User: The target is a PARP-type domain-containing protein from a Candidatus Rokubacteria bacterium: MNTQEALRRLIRRKLSDGRLPSDRIPTVWGTPSDGEKCDACDSILAKDQLLMEGTSLAGGRPVQFHVTCFQIWDEERRVLDGEAHRSSS

The starting binder is a nanobody, numbered sequentially: QVQLQESGGGLVQAGGSLRLSCAASGNGFSSLLMGWYRQAPGKEREFVAGILNDYSFSADSVKGRFTISRDNAKNTVYLQMNSLKPEDTAVYYCAAQDPLTEEKYWGQGTQVTVSS

In silico complex, binder last:
């Protein structure tokens, strides 16, 4: 199993059990990492990496991500939303 | 493979404005993280602004003064720089990153010089 697929499964799991928000993040902030922990993969961001941060529409504390983790999170949450809107006959 | 070409740099007085352009060639432009970085003499390259999908964001040092935008039909990203300060003097680099593979591509840079 490649690293991206493992990461996607972890993010999907965190979405399903509520550890990551499923609602849109309307405003995203980007900043160079200063050793923050990614909320998706739980790894520390390297100094070369851009930290993406924001609060979902549901509120709560800000979540923060690697760029890759943010992209996968955004893709996976949209899949769940699309599944909810399609008839599940 | 993505190739990037910056333009629009130059000399401007403090308080002035410039717009930088970065033309991209290759496939998949609309799905890339496009960004601007800058490097002043003797300093490390630093992040300025980025745009991914519908999300745009900037470094604190330029927030409210610089705006990034994208025209997918022209495969071009822009950096509108307003209220320029001498400390904005640097070579500005366009960058592209595939957000899933993390492959990065860099332009050659364009000089921006802000005189007091």

How does it sit?

Advisor: Its CDR2 loop lies across the target's strands and a helix. Binder F57 rests on target W29, G30, L50 and M52, while binder N53 and Y55 hydrogen-bond to target Q71 and D74. CDR3 meets the helix around target T68. Every structure and outcome here is inferred from computer prediction, not measured.

User: Is the S56L/L100T mutant a weaker or stronger partner?

Advisor: Weaker, by prediction. Binder L100 lies against target Q71 and I72 and bonds through its backbone to Q4. The shorter threonine keeps only glancing contact, which may explain the loss, though the other swap could contribute.

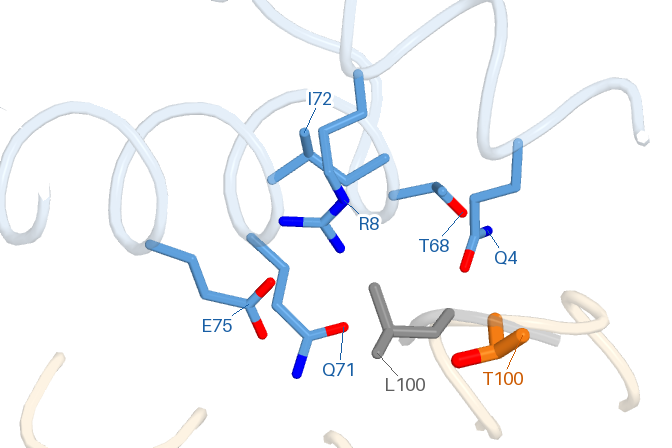
L100T near target Q4, Q71 and I72, with the old side chain gray, the new one orange and target residues blue. Each close-up shows one of several predicted models, with close polar atoms joined by dashes; only those that persist from model to model count as bonds in the text.

User: How would N53H/F57S/L100I change the interaction?

Advisor: It would weaken it greatly in the model, leaving no reliable placement. Serine cannot cover the target's strands as the F57 ring does, a plausible cause, but the bond to target Q71 is also at stake.

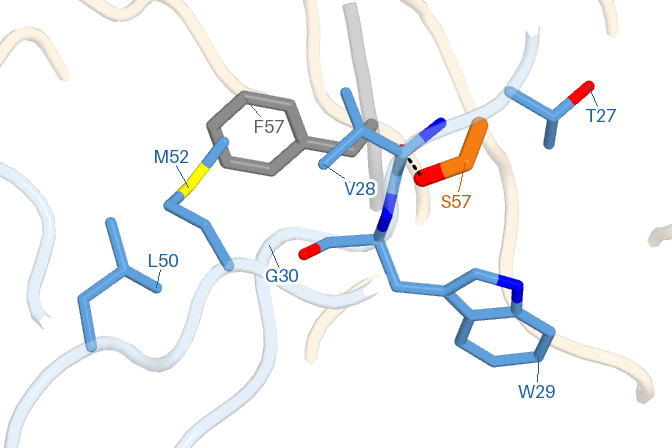
F57S beside target W29, G30, L50 and M52.

User: Would D54G/E102G disrupt binding?

Advisor: Yes, predicted binding drops. Binder position 54 has no lasting target contact either way, while glycine at 102 gives up the hydrogen bond to target T68. Both glycines may also loosen their loops.

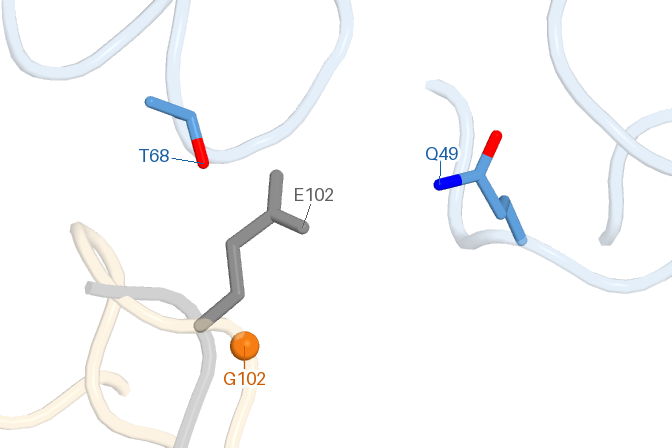
E102G near target Q49 and T68.

User: Assess whether Y55L/L100F damages binding.

Advisor: It does; predicted binding suffers badly, with no dependable arrangement. Binder Y55 touches target V28 and F70 and bonds to D74. Leucine lacks both ring and hydroxyl, though L100F may share the blame.

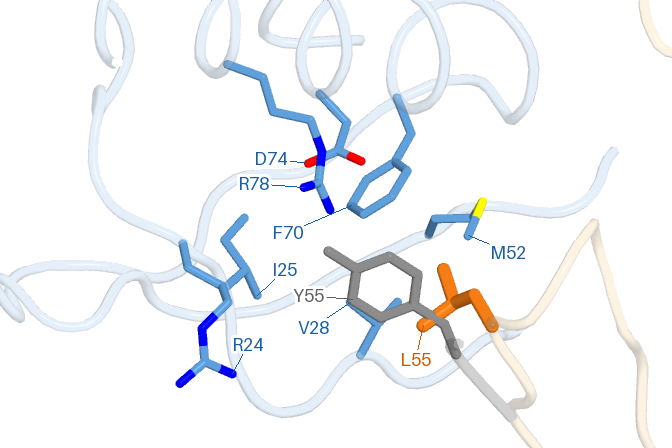
Y55L among target V28, F70 and D74.

User: Is L52F/Q97E/E102G a weaker or stronger partner?

Advisor: Much stronger, the prediction suggests, and it becomes the running best. The binder shifts: position 52 leaves target M52 and lays its new ring against V67, T68 and Q71. Binder E97, where glutamine had no steady partner, meets target Q49 and L50 and bonds to the L50 backbone. Binder positions 99 and 102 lose their bonds to target T68. The new contacts seem to outweigh that, but no swap is isolated.

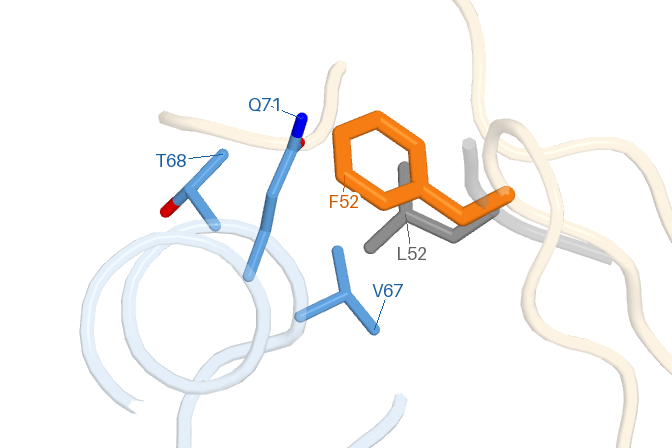
L52F by target V67, T68 and Q71, with the old binder laid onto the new pose.

User: How would S56P/S58W change the interaction?

Advisor: It would strengthen it, as modelled, so both swaps join the running best. Binder 58 goes from brushing target W29 and G30 to a backbone-to-backbone hydrogen bond with G30, although binder K63 loses a bond to target V28. Proline only grazes V28 but may stiffen the loop for strand pairing.

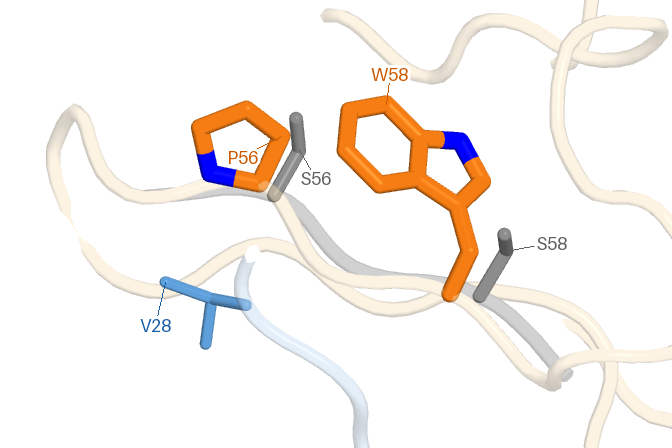
S58W and S56P near target V28.

User: Would P56L/P99A/L100F disrupt binding?

Advisor: Yes, severely, in the prediction. Binder P99 bonds through its backbone to target Q49 and leans on T68; alanine hardly does either. F100 takes over those contacts, so losing the rigidity of two prolines may be the real cost.

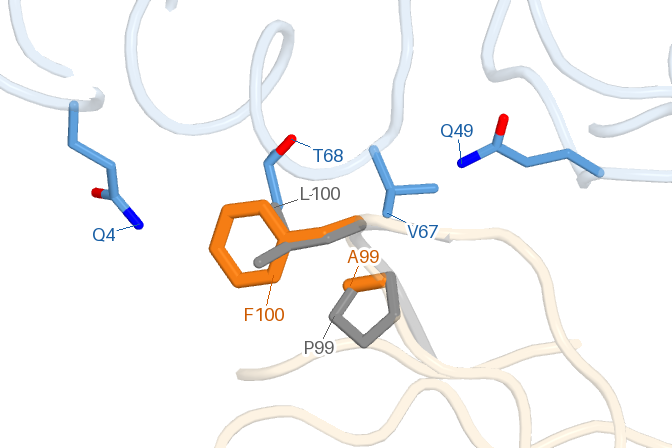
P99A and L100F near target Q49, V67 and T68.

User: Assess whether N53S/A59L/L100T damages binding.

Advisor: It does; computed binding falls sharply. Binder N53 loses its bond to target Q71, perhaps because serine is too short. Binder L59 only skims target G30, and T100 gains a backbone bond to Q49 without rescuing the mutant.

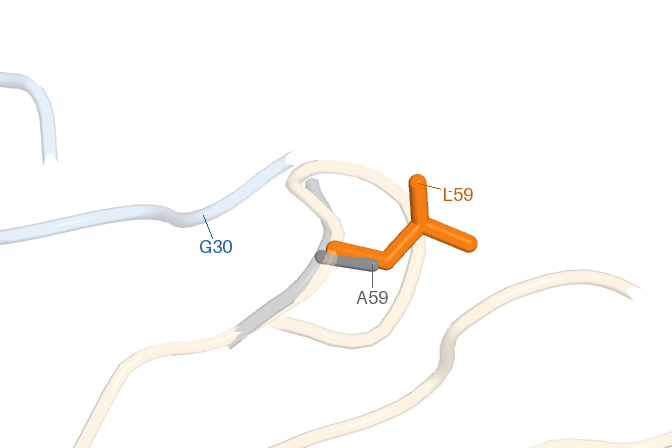
A59L beside target G30.

User: Is L33V/E97V a weaker or stronger partner?

Advisor: Far weaker, by prediction. Shortened to valine, binder 33 keeps target V67 but loses L50. Binder V97 still touches L50 but has no polar side chain to bond to its backbone. Binder K104 also loses its bond to target D48.

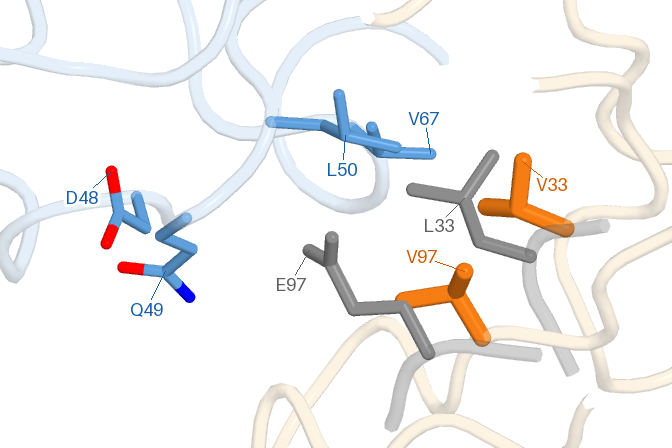
E97V and L33V near target D48, Q49, L50 and V67.

User: How would Y55L/W58F change the interaction?

Advisor: It would weaken it greatly, as modelled. Binder F58 preserves the backbone pairing with target G30. Binder L55 touches target M52 and F70 but loses Q71 and the D74 bond, making the missing tyrosine the likelier cause.

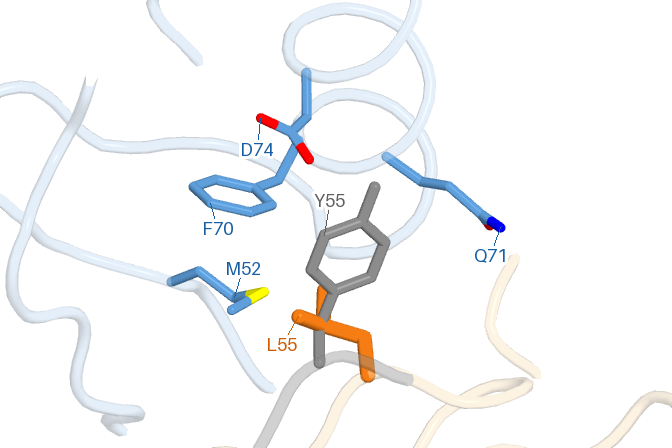
Y55L among target M52, F70, Q71 and D74.

User: Would F57I/K104H disrupt binding?

Advisor: Yes, predicted binding declines. Binder F57 spans target V28, W29, G30, L50, M52 and V67, whereas isoleucine reaches only L50 and M52. Binder H104 touches target D48 without lysine's bond to its backbone. Either loss could matter.

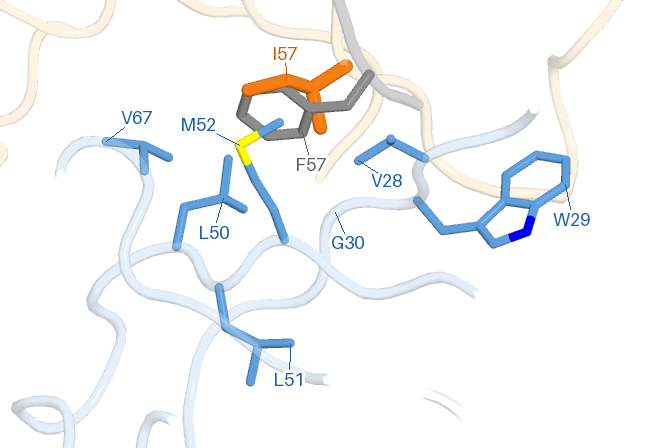
F57I over target V28, W29, G30, L50, M52 and V67.

User: Assess whether F57Y/E97R damages binding.

Advisor: It does, heavily; the prediction finds no convincing fit. Tyrosine brings a hydroxyl to a largely nonpolar patch, and arginine replaces the acceptor for the target L50 backbone with a long, positive donor. Either might be responsible.

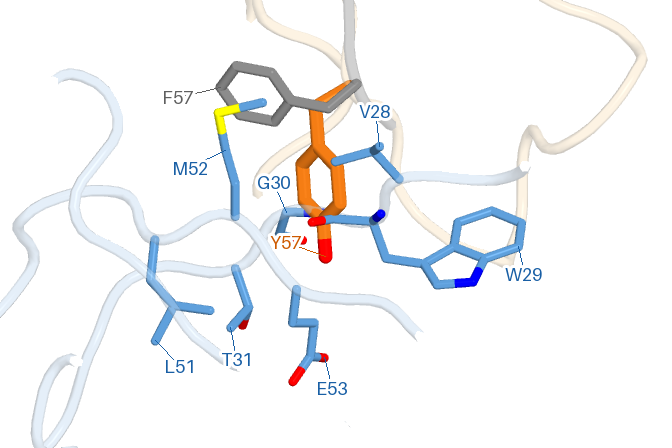
F57Y near target V28, G30 and M52, with the mutant laid onto the earlier pose.

User: Is P56Q/A59L a weaker or stronger partner?

Advisor: Much weaker, the model suggests. Both binder positions have only faint target contact to begin with, so an indirect effect on loop shape seems likely. Nearby, binder F57 loses target V67 and binder K63 loses target W29.

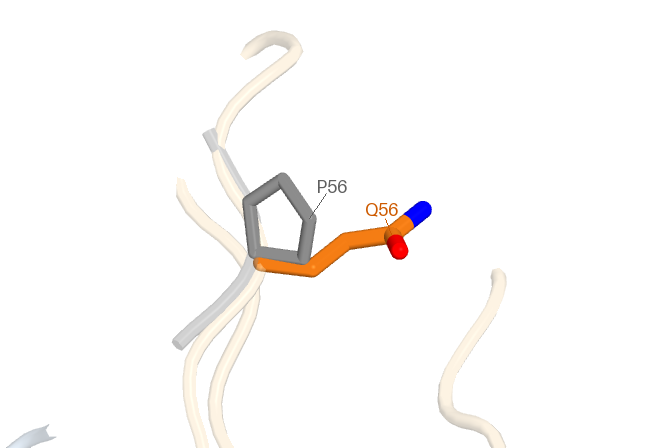
P56Q, with no target residue close enough to draw.

User: How would L33P/T101E change the interaction?

Advisor: It would weaken it sharply, by prediction. Binder P33 keeps target V67 but loses L50, and proline may distort the backbone here. Binder 101 stays at the fringe of target A46 and Q49.

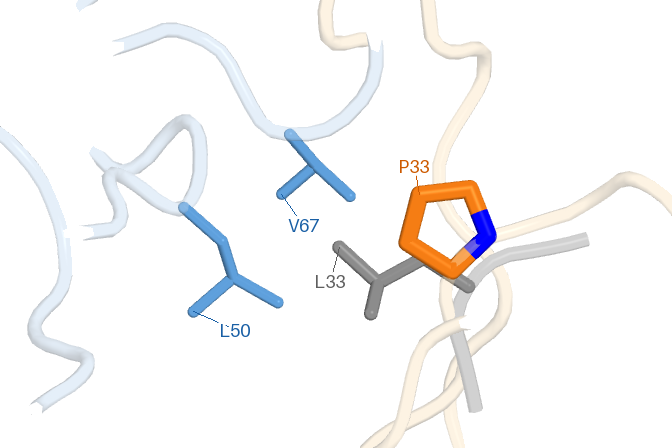
L33P beside target L50 and V67.

User: Would F52L/W58S disrupt binding?

Advisor: Yes, modelled binding is badly disrupted. The binder shifts, position 52 trades target V67 and T68 for M52, and S58 loses the backbone pairing with G30. Large rings at these positions may hold the favored orientation.

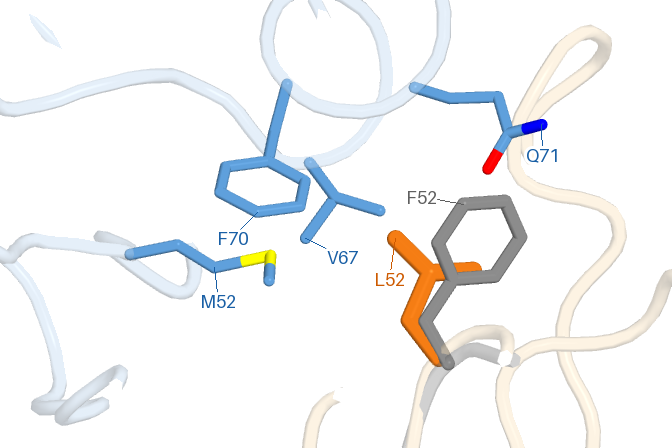
F52L near target M52, V67 and Q71, with the old binder laid onto the new pose.

User: Assess whether F57V/G102H damages binding.

Advisor: It does; predicted binding falls steeply, with no trustworthy placement. Valine is probably too small to replace the F57 ring, and histidine adds bulk where glycine just brushes target Q49.

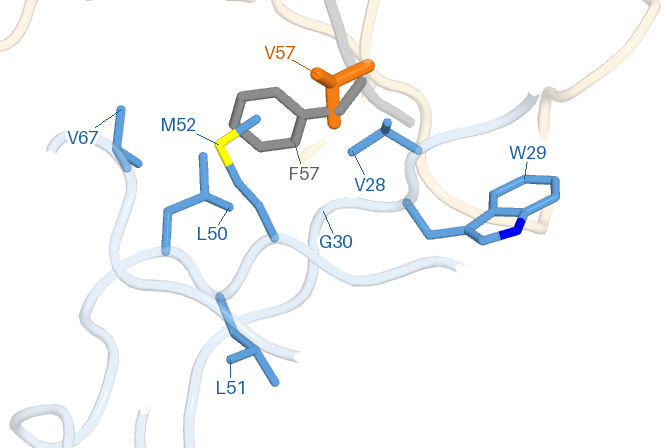
F57V over target V28, G30, L50 and M52.

User: Is F57W/L100M a weaker or stronger partner?

Advisor: Far weaker in the prediction, which settles on no clear arrangement. Binder L100 has little target contact to lose, so suspicion falls on tryptophan being too bulky for the F57 site.

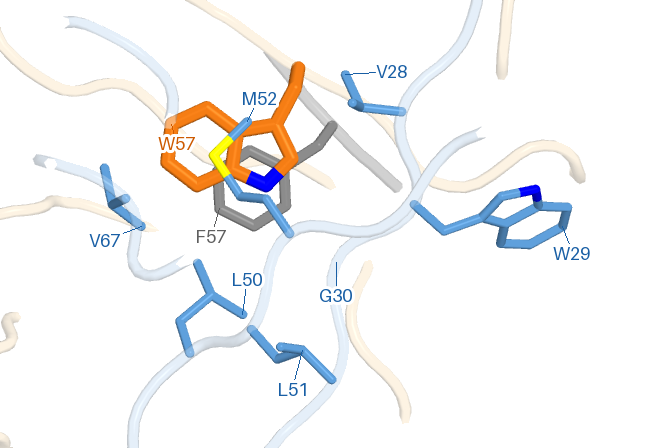
F57W over target V28, G30, L50 and M52.

User: How would L33F/F52L/E97Q change the interaction?

Advisor: It would weaken it greatly, as computed. Binder F33 keeps target L50 and V67, but the binder shifts, L52 loses V67 and T68, and Q97 lets go of Q49 and L50. Binder D54 gains a salt bridge to target R78 while approaching the like-charged D74. The pattern again suggests that 52 and 97 help set the orientation.

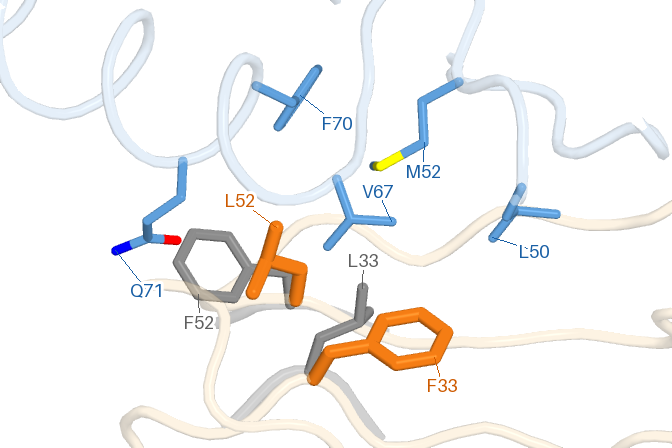
F52L and L33F near target L50, V67, F70 and Q71, with the old binder laid onto the new pose.

User: Would M34I/F52Y disrupt binding?

Advisor: No, it enhances predicted binding and becomes the running best. Binder Y52 meets target V67, T68 and Q71 just as phenylalanine does, and position 34 stays off the interface. Binder L100 gains a backbone bond to target Q49 while some other contacts fade, so the contacts don't clearly explain the gain.

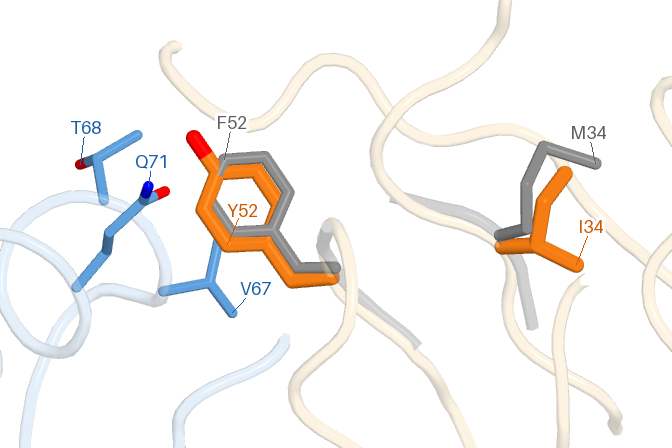
F52Y and M34I, with target V67, T68 and Q71.

User: Which design is best overall, and what does this target want?

Advisor: That last mutant, carrying M34I/L52Y/S56P/S58W/Q97E/E102G, is predicted to bind far better than the start, with a confidently modelled interface: QVQLQESGGGLVQAGGSLRLSCAASGNGFSSLLIGWYRQAPGKEREFVAGIYNDYPFWADSVKGRFTISRDNAKNTVYLQMNSLKPEDTAVYYCAAEDPLTGEKYWGQGTQVTVSS

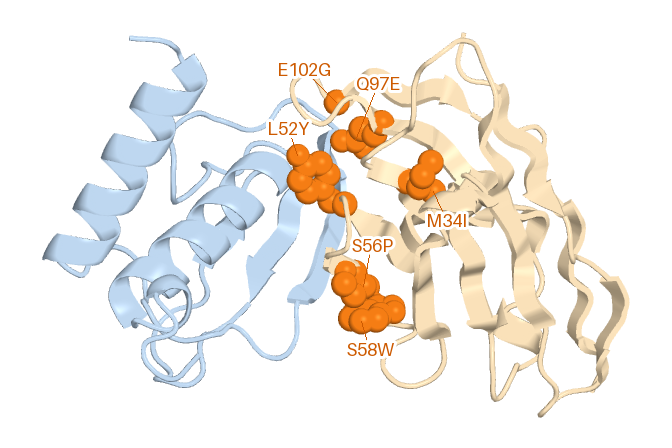
The final complex, target pale blue and binder pale orange, with side chains that differ from the start as orange spheres.

The predictions favor a CDR2 rich in aromatic rings: tyrosine or phenylalanine at binder 52 against target V67, T68 and Q71, tyrosine at 55 bonding to target D74, and phenylalanine at 57 over target G30, L50 and M52. They also favor binder N53 for target Q71, and P56 with W58 for backbone pairing along the target's strand.

Beyond CDR2, they favor binder L33 against target V67, and E97, P99 and K104 bonding to target D48 through L50. They disfavor replacing F57, leucine at 52 or 55, leucine at 59, removing the loop prolines and losing the acid at 97. Because the swaps always come in groups, each single preference remains an inference.